The binder covered a patch of a PKD domain-containing protein made up of an N-terminal helix, the loop after it and an exposed β-strand, with further contacts around the rim. It was a nanobody, numbered here sequentially along its chain, as is the target. All structures and binding outcomes were computed predictions, with no experiment behind them.

Target sequence: MAETIVESMPLVRPTVNMAPKPPLMTYVGLPTWLWVGEDQWSNVTGSATIGNTTVTVVAEPIRVTWDLGDGMETCTSAGRKWQQGMSSDEQTDCSYAFQHVSDFEPDGVFKVTAVISYAVNWTCSGTCLSAAGTLGEVPGFTSEATTIQVGERQSVVIR

Starting binder: EVQLVESGGGLVQAGGSLRLFCAASGFTVSDYSVSWLRQAPGKRREWVALITSVGIIFYADSVKDRFTISRDNAKNTVSLQMNSLKPEDTAIYFCARPESKGRNNRGGEYAYWGQGTQVTVSS

A model of the two together, with the target as the first chain:
């Protein structure tokens, strides 16, 4: 029963958000902020009842896995939305500093995707063999790809 | 032709209740998963509730214990009973159906949408 509920569960296909926001480019060594929408970072609960037995399944988001083309980043939160006007010393718990320029990638860009993973637990009430259990971790849908151009900052020496 | 038509929206005070209806035509409502989604001004459309063809029910955490989805097969409708409404529930509410029958739904991918019904919750 719990497995059937999980198979039907409407898990999220997240939206990729970054700062700097494409088509603006980012630079090697510059922390690029990563986040998903607040509405995409929430529990999903489902239930079914047969006779005196009710099974409730809860899927809780526990991480976002980012594939940045240049590397991978795992964040244990939705990230922090960047807003115009933030000072340069604002920080986030979810960022990635690219190590390579994108010039040699197809079309001169990296492709970025995100997947939210869920911890899935169940409870049973009424006439039950077990009161609770886990189904482990279940990935949601992979986001659409977002492209980002990565360059190098040039230093200018002024005398 | 597959059509979905929402009704029952309106203006209500915080703490109040509304019942939304989704009238389906061109398909049997019990053959598919049907979802309610909502879109607040300036925000992305978000999923609210789902009833599957076999009657399994899912809710978003923000509406669990306040909203109840149900299906009336004789009237070919899906309903959303909304209780304890809050200003943040203000949105256009849509019902939606996936392209395919059965178990291939993971949610979030809908082929047919209604025009939506406005729900406004005043403080």
């Amino acid at each position: 029963m719990a497995e059937t509920i999980v198979e039907s569960m409407p898990l999220v296909r997240p939206t990729v958000n970054m700062a700097p926001k494409p088509p603006l480019m980012t630079y090697v060594g510059l922390p690029t902020w990563l986040w998903v929408g607040e509405d995409q970072w929430s529990n999903v609960t489902g239930s079914a009842t047969i006779g005196n037995t009710t099974v409730t399944v809860v899927a809780e988001p526990i991480r976002v896995t980012w594939d940045l083309g240049d590397g991978m980043e795992t964040c244990t939160s939705a990230g922090r939305k960047w807003q115009q006007g933030m000072s340069s010393d604002e920080q986030t718990d979810c960022s990635y500093a690219f190590q390579h320029v994108s010039d040699f990638e197809p079309d001169g860009v990296f492709k970025v995707t995100a997947v939210i993973s869920y911890a899935v637990n169940w409870t049973c009430s009424g006439t039950c063999l077990s009161a609770a259990g886990t189904l482990g971790e279940v990935p949601g849908f992979t986001s659409e790809a977002t492209t980002i151009q990565v360059g190098e900052r040039q230093s200018v020496v002024i005398r | 032709e597959v059509q979905l038509v929402e009704s029952g929206g309106g203006l209500v005070q915080a703490g109040g209740s509304l019942r939304l209806f989704c009238a389906a035509s061109g398909f049997t409502v019990s053959d598919y998963s049907v979802s309610w989604l909502r879109q607040a001004p300036g925000k992305r459309r978000e999923w609210v509730a789902l009833i599957t063809s076999v009657g399994i029910i899912f809710y978003a955490d923000s509406v669990k214990d306040r909203f109840t989805i149900s299906r009336d097969n004789a009237k070919n409708t899906v309903s959303l009973q909304m209780n304890s409404l809050k200003p943040e529930d203000t949105a256009i509410y849509f019902c939606a159906r996936p392209e395919s029958k059965g178990r291939n739904n993971r949610g979030g991918e809908y082929a047919y949408w209604g025009q939506g019904t406005q729900v406004t919750v005043s403080s």

In the starting model, the binder's CDR2 ran alongside the strand, with I57 and Y59 forming backbone hydrogen bonds to target S47 and T45. Binder W47, L50 and F58 gathered around target P10, while binder R44, R103 and E109 formed salt bridges with target D39, E7 and R13, respectively. Each mutant was made from, and compared with, the best design so far, called the incumbent.

## Mutant 1: F58Y

Introducing F58Y into the binder greatly increased its predicted affinity. The phenylalanine had nestled among target I5, S8, M9, P10 and G46, between helix and strand. Tyrosine kept these contacts and added a hydrogen bond to the backbone of target I5, presumably anchoring the ring through its hydroxyl. This mutant became the incumbent.

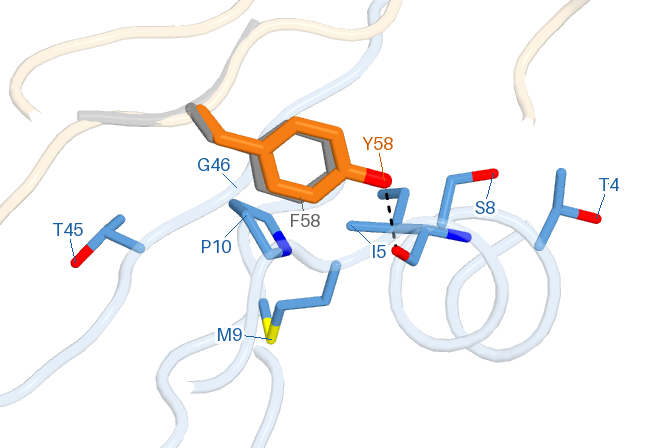
Binder F58Y, with the old side chain in gray, the new in orange, and target residues including I5 and P10 in blue. Only one of the repeated predictions is pictured each time, with dashes for its possible hydrogen bonds; a bond that most other predictions lack is treated as absent in the text.

## Mutant 2: G55A and N104L

Given G55A in CDR2 and N104L in CDR3, predicted binding rose. Neither original residue had a stable partner, whereas the alanine grazed target S47 and the leucine grazed target P10. Such light contacts hardly explained the gain, and neither edit could be credited alone. Both joined Y58 in the new incumbent.

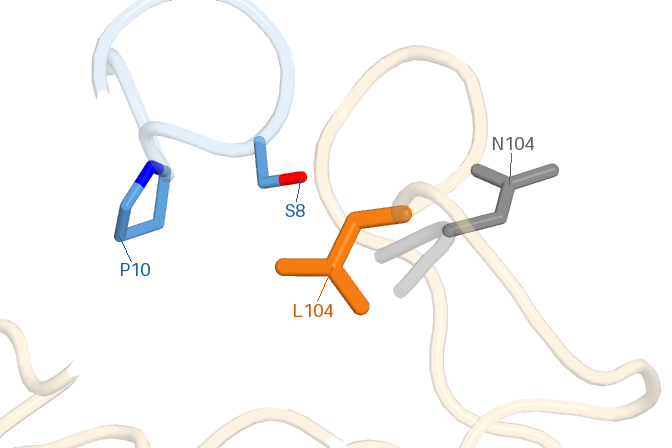
Binder N104L beside target S8 and P10.

## Mutant 3: I57L and K101P

A binder with I57L and K101P was expected to come out about level with the incumbent. Leucine preserved the backbone hydrogen bond to target S47, and CDR3 position 101 made no lasting contact as either lysine or proline. Neither edit was kept.

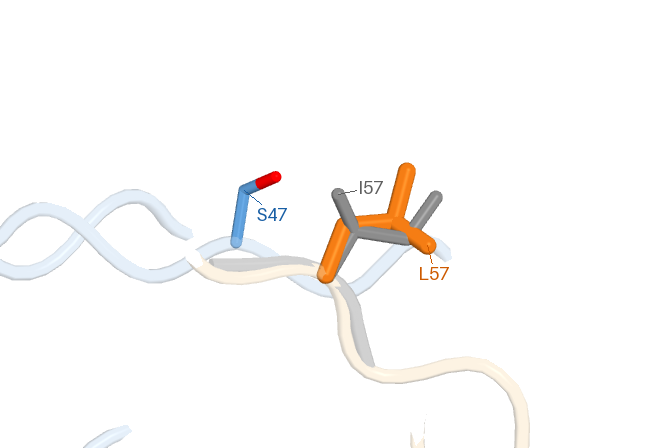
Binder I57L beside target S47.

## Mutant 4: Y58M and R103L

Introducing Y58M and R103L sharply decreased predicted affinity. In the incumbent, Y58 bonded to the backbone of target I5, and R103 now lay against target E7 and bonded to its backbone. Neither new side chain could donate such a bond. The mutant could not be placed reliably on the target, so its contacts were unknown, and it was discarded.

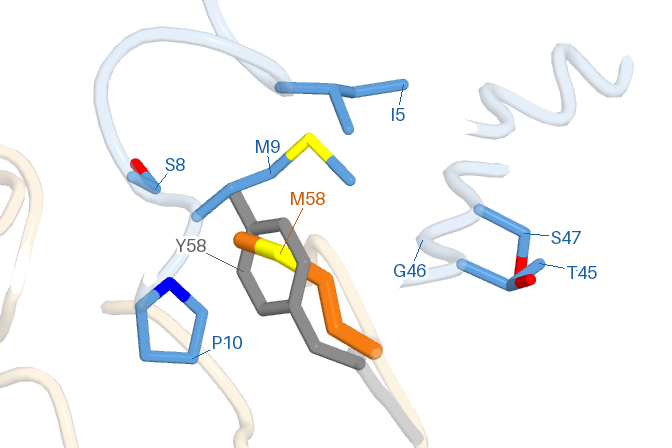
Binder Y58M among target I5, S8, M9 and P10.

## Mutant 5: I57L

With I57L alone, modelled binding stayed about level. The bond to target S47 used main-chain atoms and survived this exchange of similar hydrophobic side chains. The incumbent kept its isoleucine.

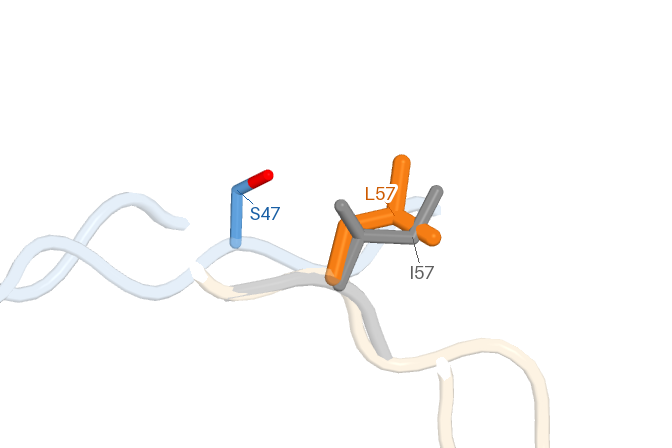
Binder I57L with target S47.

## Mutant 6: Y59H

Y59H was predicted to come out behind the incumbent. Histidine retained the backbone hydrogen bond to target T45, so the contacts left the loss unexplained. The larger tyrosine ring may have supported the binder's own strand better, and it stayed.

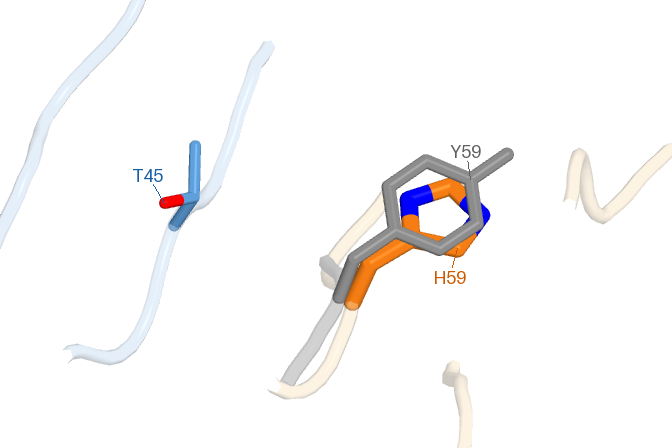
Binder Y59H beside target T45.

## Mutant 7: L104K

Introducing L104K left predicted affinity essentially unchanged. Leucine had brushed target P10, and lysine brushed both S8 and P10. Tolerance of a charge in place of a hydrocarbon suggested a position largely open to solvent. The edit was not adopted.

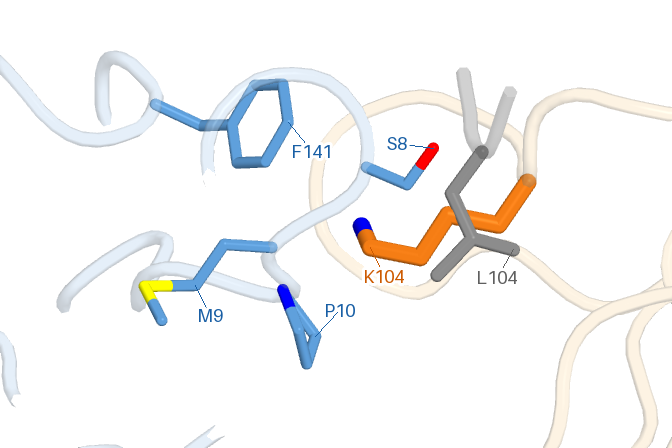
Binder L104K near target S8, M9, P10 and F141.

## Mutant 8: I57T and R103S

Given I57T and R103S, computed binding dropped. Threonine kept the backbone bond to target S47, but the short serine lost the arginine's hold on target E7. New packing between binder L104 and target S8 evidently did not compensate. Either edit could have been responsible, and neither was kept.

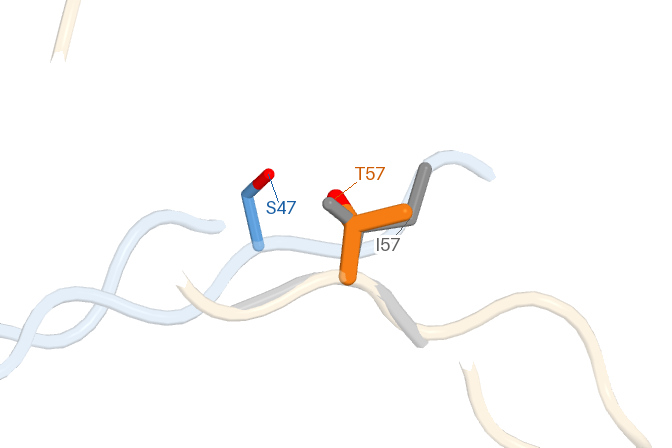
Binder I57T beside target S47.

## Mutant 9: Y59K

The Y59K mutant was expected to trail the incumbent. The backbone bond to target T45 persisted, but binder K64 lost its contact with T45, as did binder R106 with target F141. As with histidine, this suggested that tyrosine helped maintain the shape of the binding face. Y59 was retained.

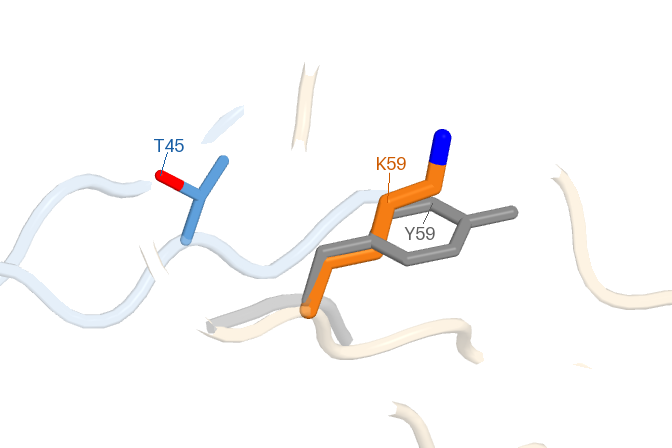
Binder Y59K beside target T45.

## Mutant 10: I57H and Y58F

Introducing I57H and Y58F greatly decreased modelled affinity. Histidine still paired with the backbone of target S47, and phenylalanine kept the ring's packing, but the hydrogen bond to target I5 vanished. Binder N105 also gained contact with target F141. The missing hydroxyl was a likely cause, although this pair could not establish that. The incumbent stood.

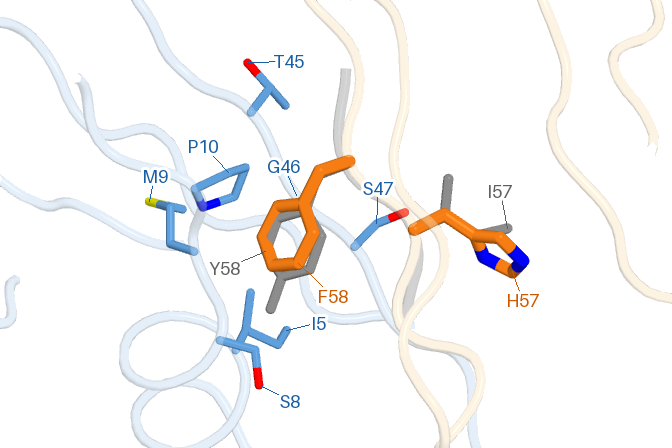
Binder Y58F and I57H near target I5, P10 and S47.

## Mutant 11: L50F

With L50F, predicted binding fell steeply. This CDR2 leucine had rested against target P10, and the mutant yielded no dependable binding geometry. A rigid, larger ring may have fitted poorly where binder W47 and Y58 already met the same proline. Leucine stayed.

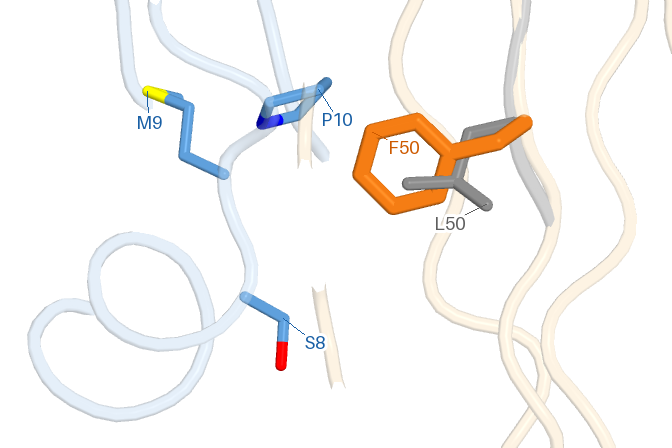
Binder L50F, overlaid on the incumbent's pose, near target S8, M9 and P10.

## Mutant 12: L50I and Y58I

A binder carrying L50I and Y58I was predicted to finish far behind the incumbent. Both original residues had touched target P10, and their replacements gave no trustworthy complex. Isoleucine branches closer to the backbone than leucine and lacks tyrosine's ring and hydroxyl, so either edit might have spoiled the fit. Both were dropped.

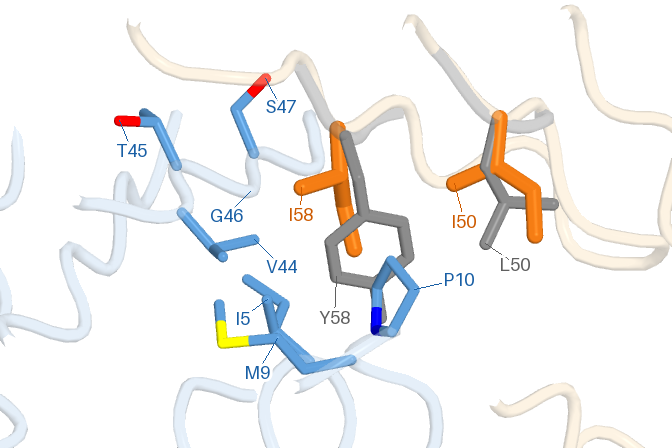
Binder Y58I and L50I, overlaid on the incumbent's pose, near target I5, P10 and V44.

## Mutant 13: Y58F

Introducing Y58F alone greatly decreased predicted affinity. The ring still met target I5, S8, M9, P10 and G46, and only the hydrogen bond to the I5 backbone was lost. This reversal of the first mutant isolated the hydroxyl, which probably satisfied a backbone carbonyl sheltered from water. The incumbent kept Y58.

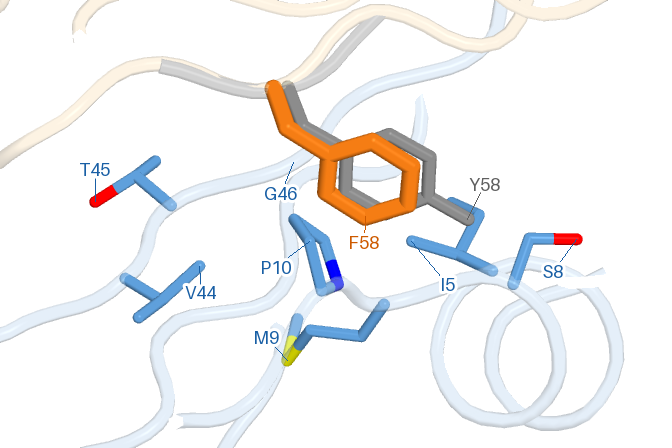
Binder Y58F among target I5, S8, M9, P10 and G46.

## Mutant 14: Y58M

Given Y58M by itself, computed binding dropped sharply. Flexible methionine offered neither a flat ring for the site around target P10 nor a hydroxyl for target I5, and the binder's placement became uncertain. The edit was therefore damaging even with binder R103 intact, and it was rejected.

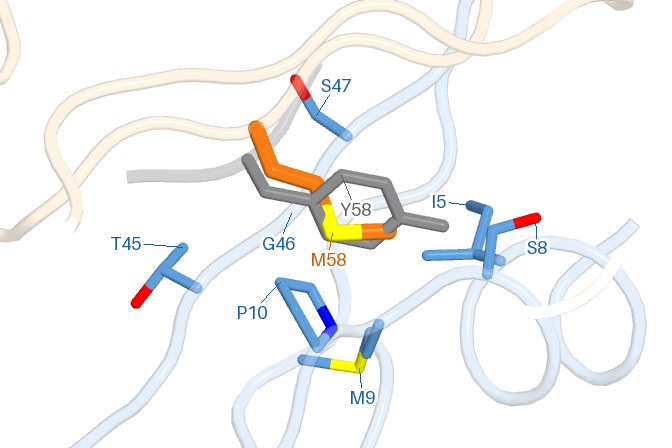
Binder Y58M near target I5, P10 and G46.

## Mutant 15: I56Y

I56Y was expected to come out far behind the incumbent. The CDR2 isoleucine had bridged target T4 and I5 on the helix and A48 on the strand. With tyrosine, no convincing arrangement emerged, perhaps because the space suited only a compact side chain. Isoleucine was retained.

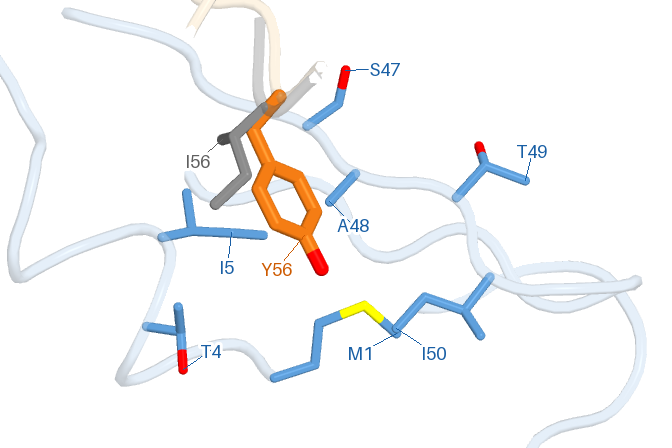
Binder I56Y, overlaid on the incumbent's pose, near target T4, I5 and A48.

## Mutant 16: I57N

Introducing I57N decreased predicted affinity. The backbone bond to target S47 remained and binder N105 gained contact with target F141, so the contacts did not account for the decline. Since leucine was tolerated and every mutant with a polar residue here fared worse, hydrophobicity may have helped steady this strand. The edit was set aside.

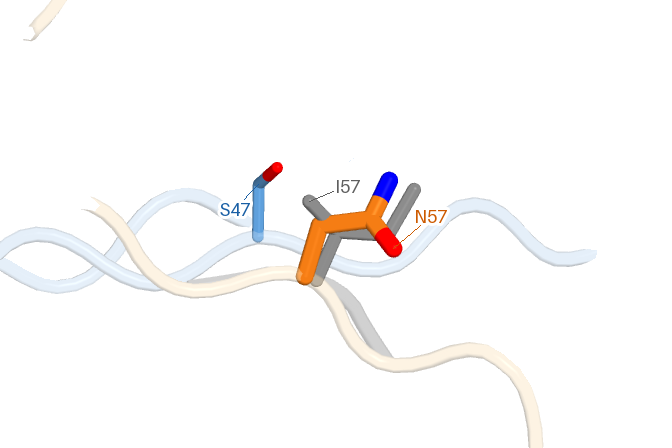
Binder I57N beside target S47.

## Mutant 17: L50T and R103Y

Given L50T and R103Y, modelled binding fell a long way. The smaller threonine no longer held target P10, and tyrosine lost the arginine's packing and hydrogen bond at target E7. Both losses plausibly mattered, but their shares could not be separated. Neither edit was carried forward.

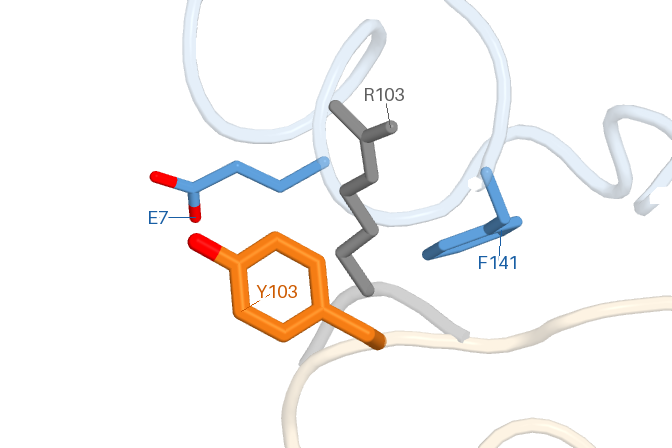
Binder R103Y near target E7 and F141, with the incumbent overlaid on the mutant's pose.

## What the target favored

The best design was mutant 2, carrying G55A, F58Y and N104L. It was predicted to bind far better than the starting nanobody, with moderate confidence in its modelled interface.

Final binder: EVQLVESGGGLVQAGGSLRLFCAASGFTVSDYSVSWLRQAPGKRREWVALITSVAIIYYADSVKDRFTISRDNAKNTVSLQMNSLKPEDTAIYFCARPESKGRLNRGGEYAYWGQGTQVTVSS

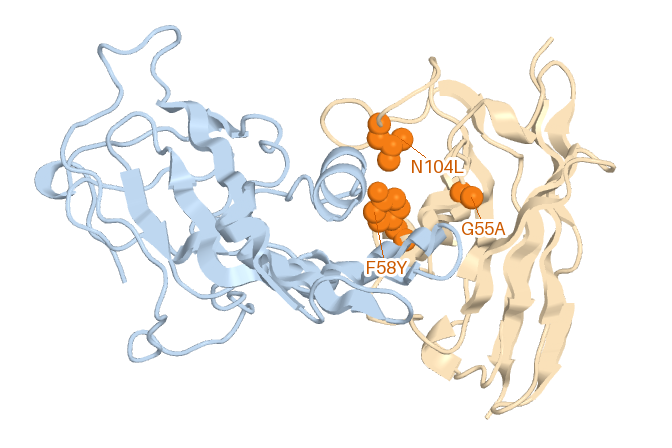
The final complex, with the target in pale blue, the binder in pale orange and the side chains changed by G55A, F58Y and N104L as orange spheres.

Above all, the predictions favored tyrosine at binder position 58, with its ring between helix and strand and its hydroxyl bonded to the backbone of target I5. They favored closely fitting aliphatic neighbors: binder L50 against target P10, and binder I56 against target T4, I5 and A48. Along the target strand, backbone pairing worked best with isoleucine or leucine at binder position 57 and tyrosine at 59.

Binder R103 seemed worth keeping beside target E7, although it was never edited alone, while position 104 accepted leucine or lysine. Binder W47 and the salt bridges from R44 and E109 persisted but went untested. The changes to avoid, on these predictions, were removing the hydroxyl or ring at binder position 58, placing bulky aromatics at 50 or 56, making 57 polar, and trading Y59 for histidine or lysine.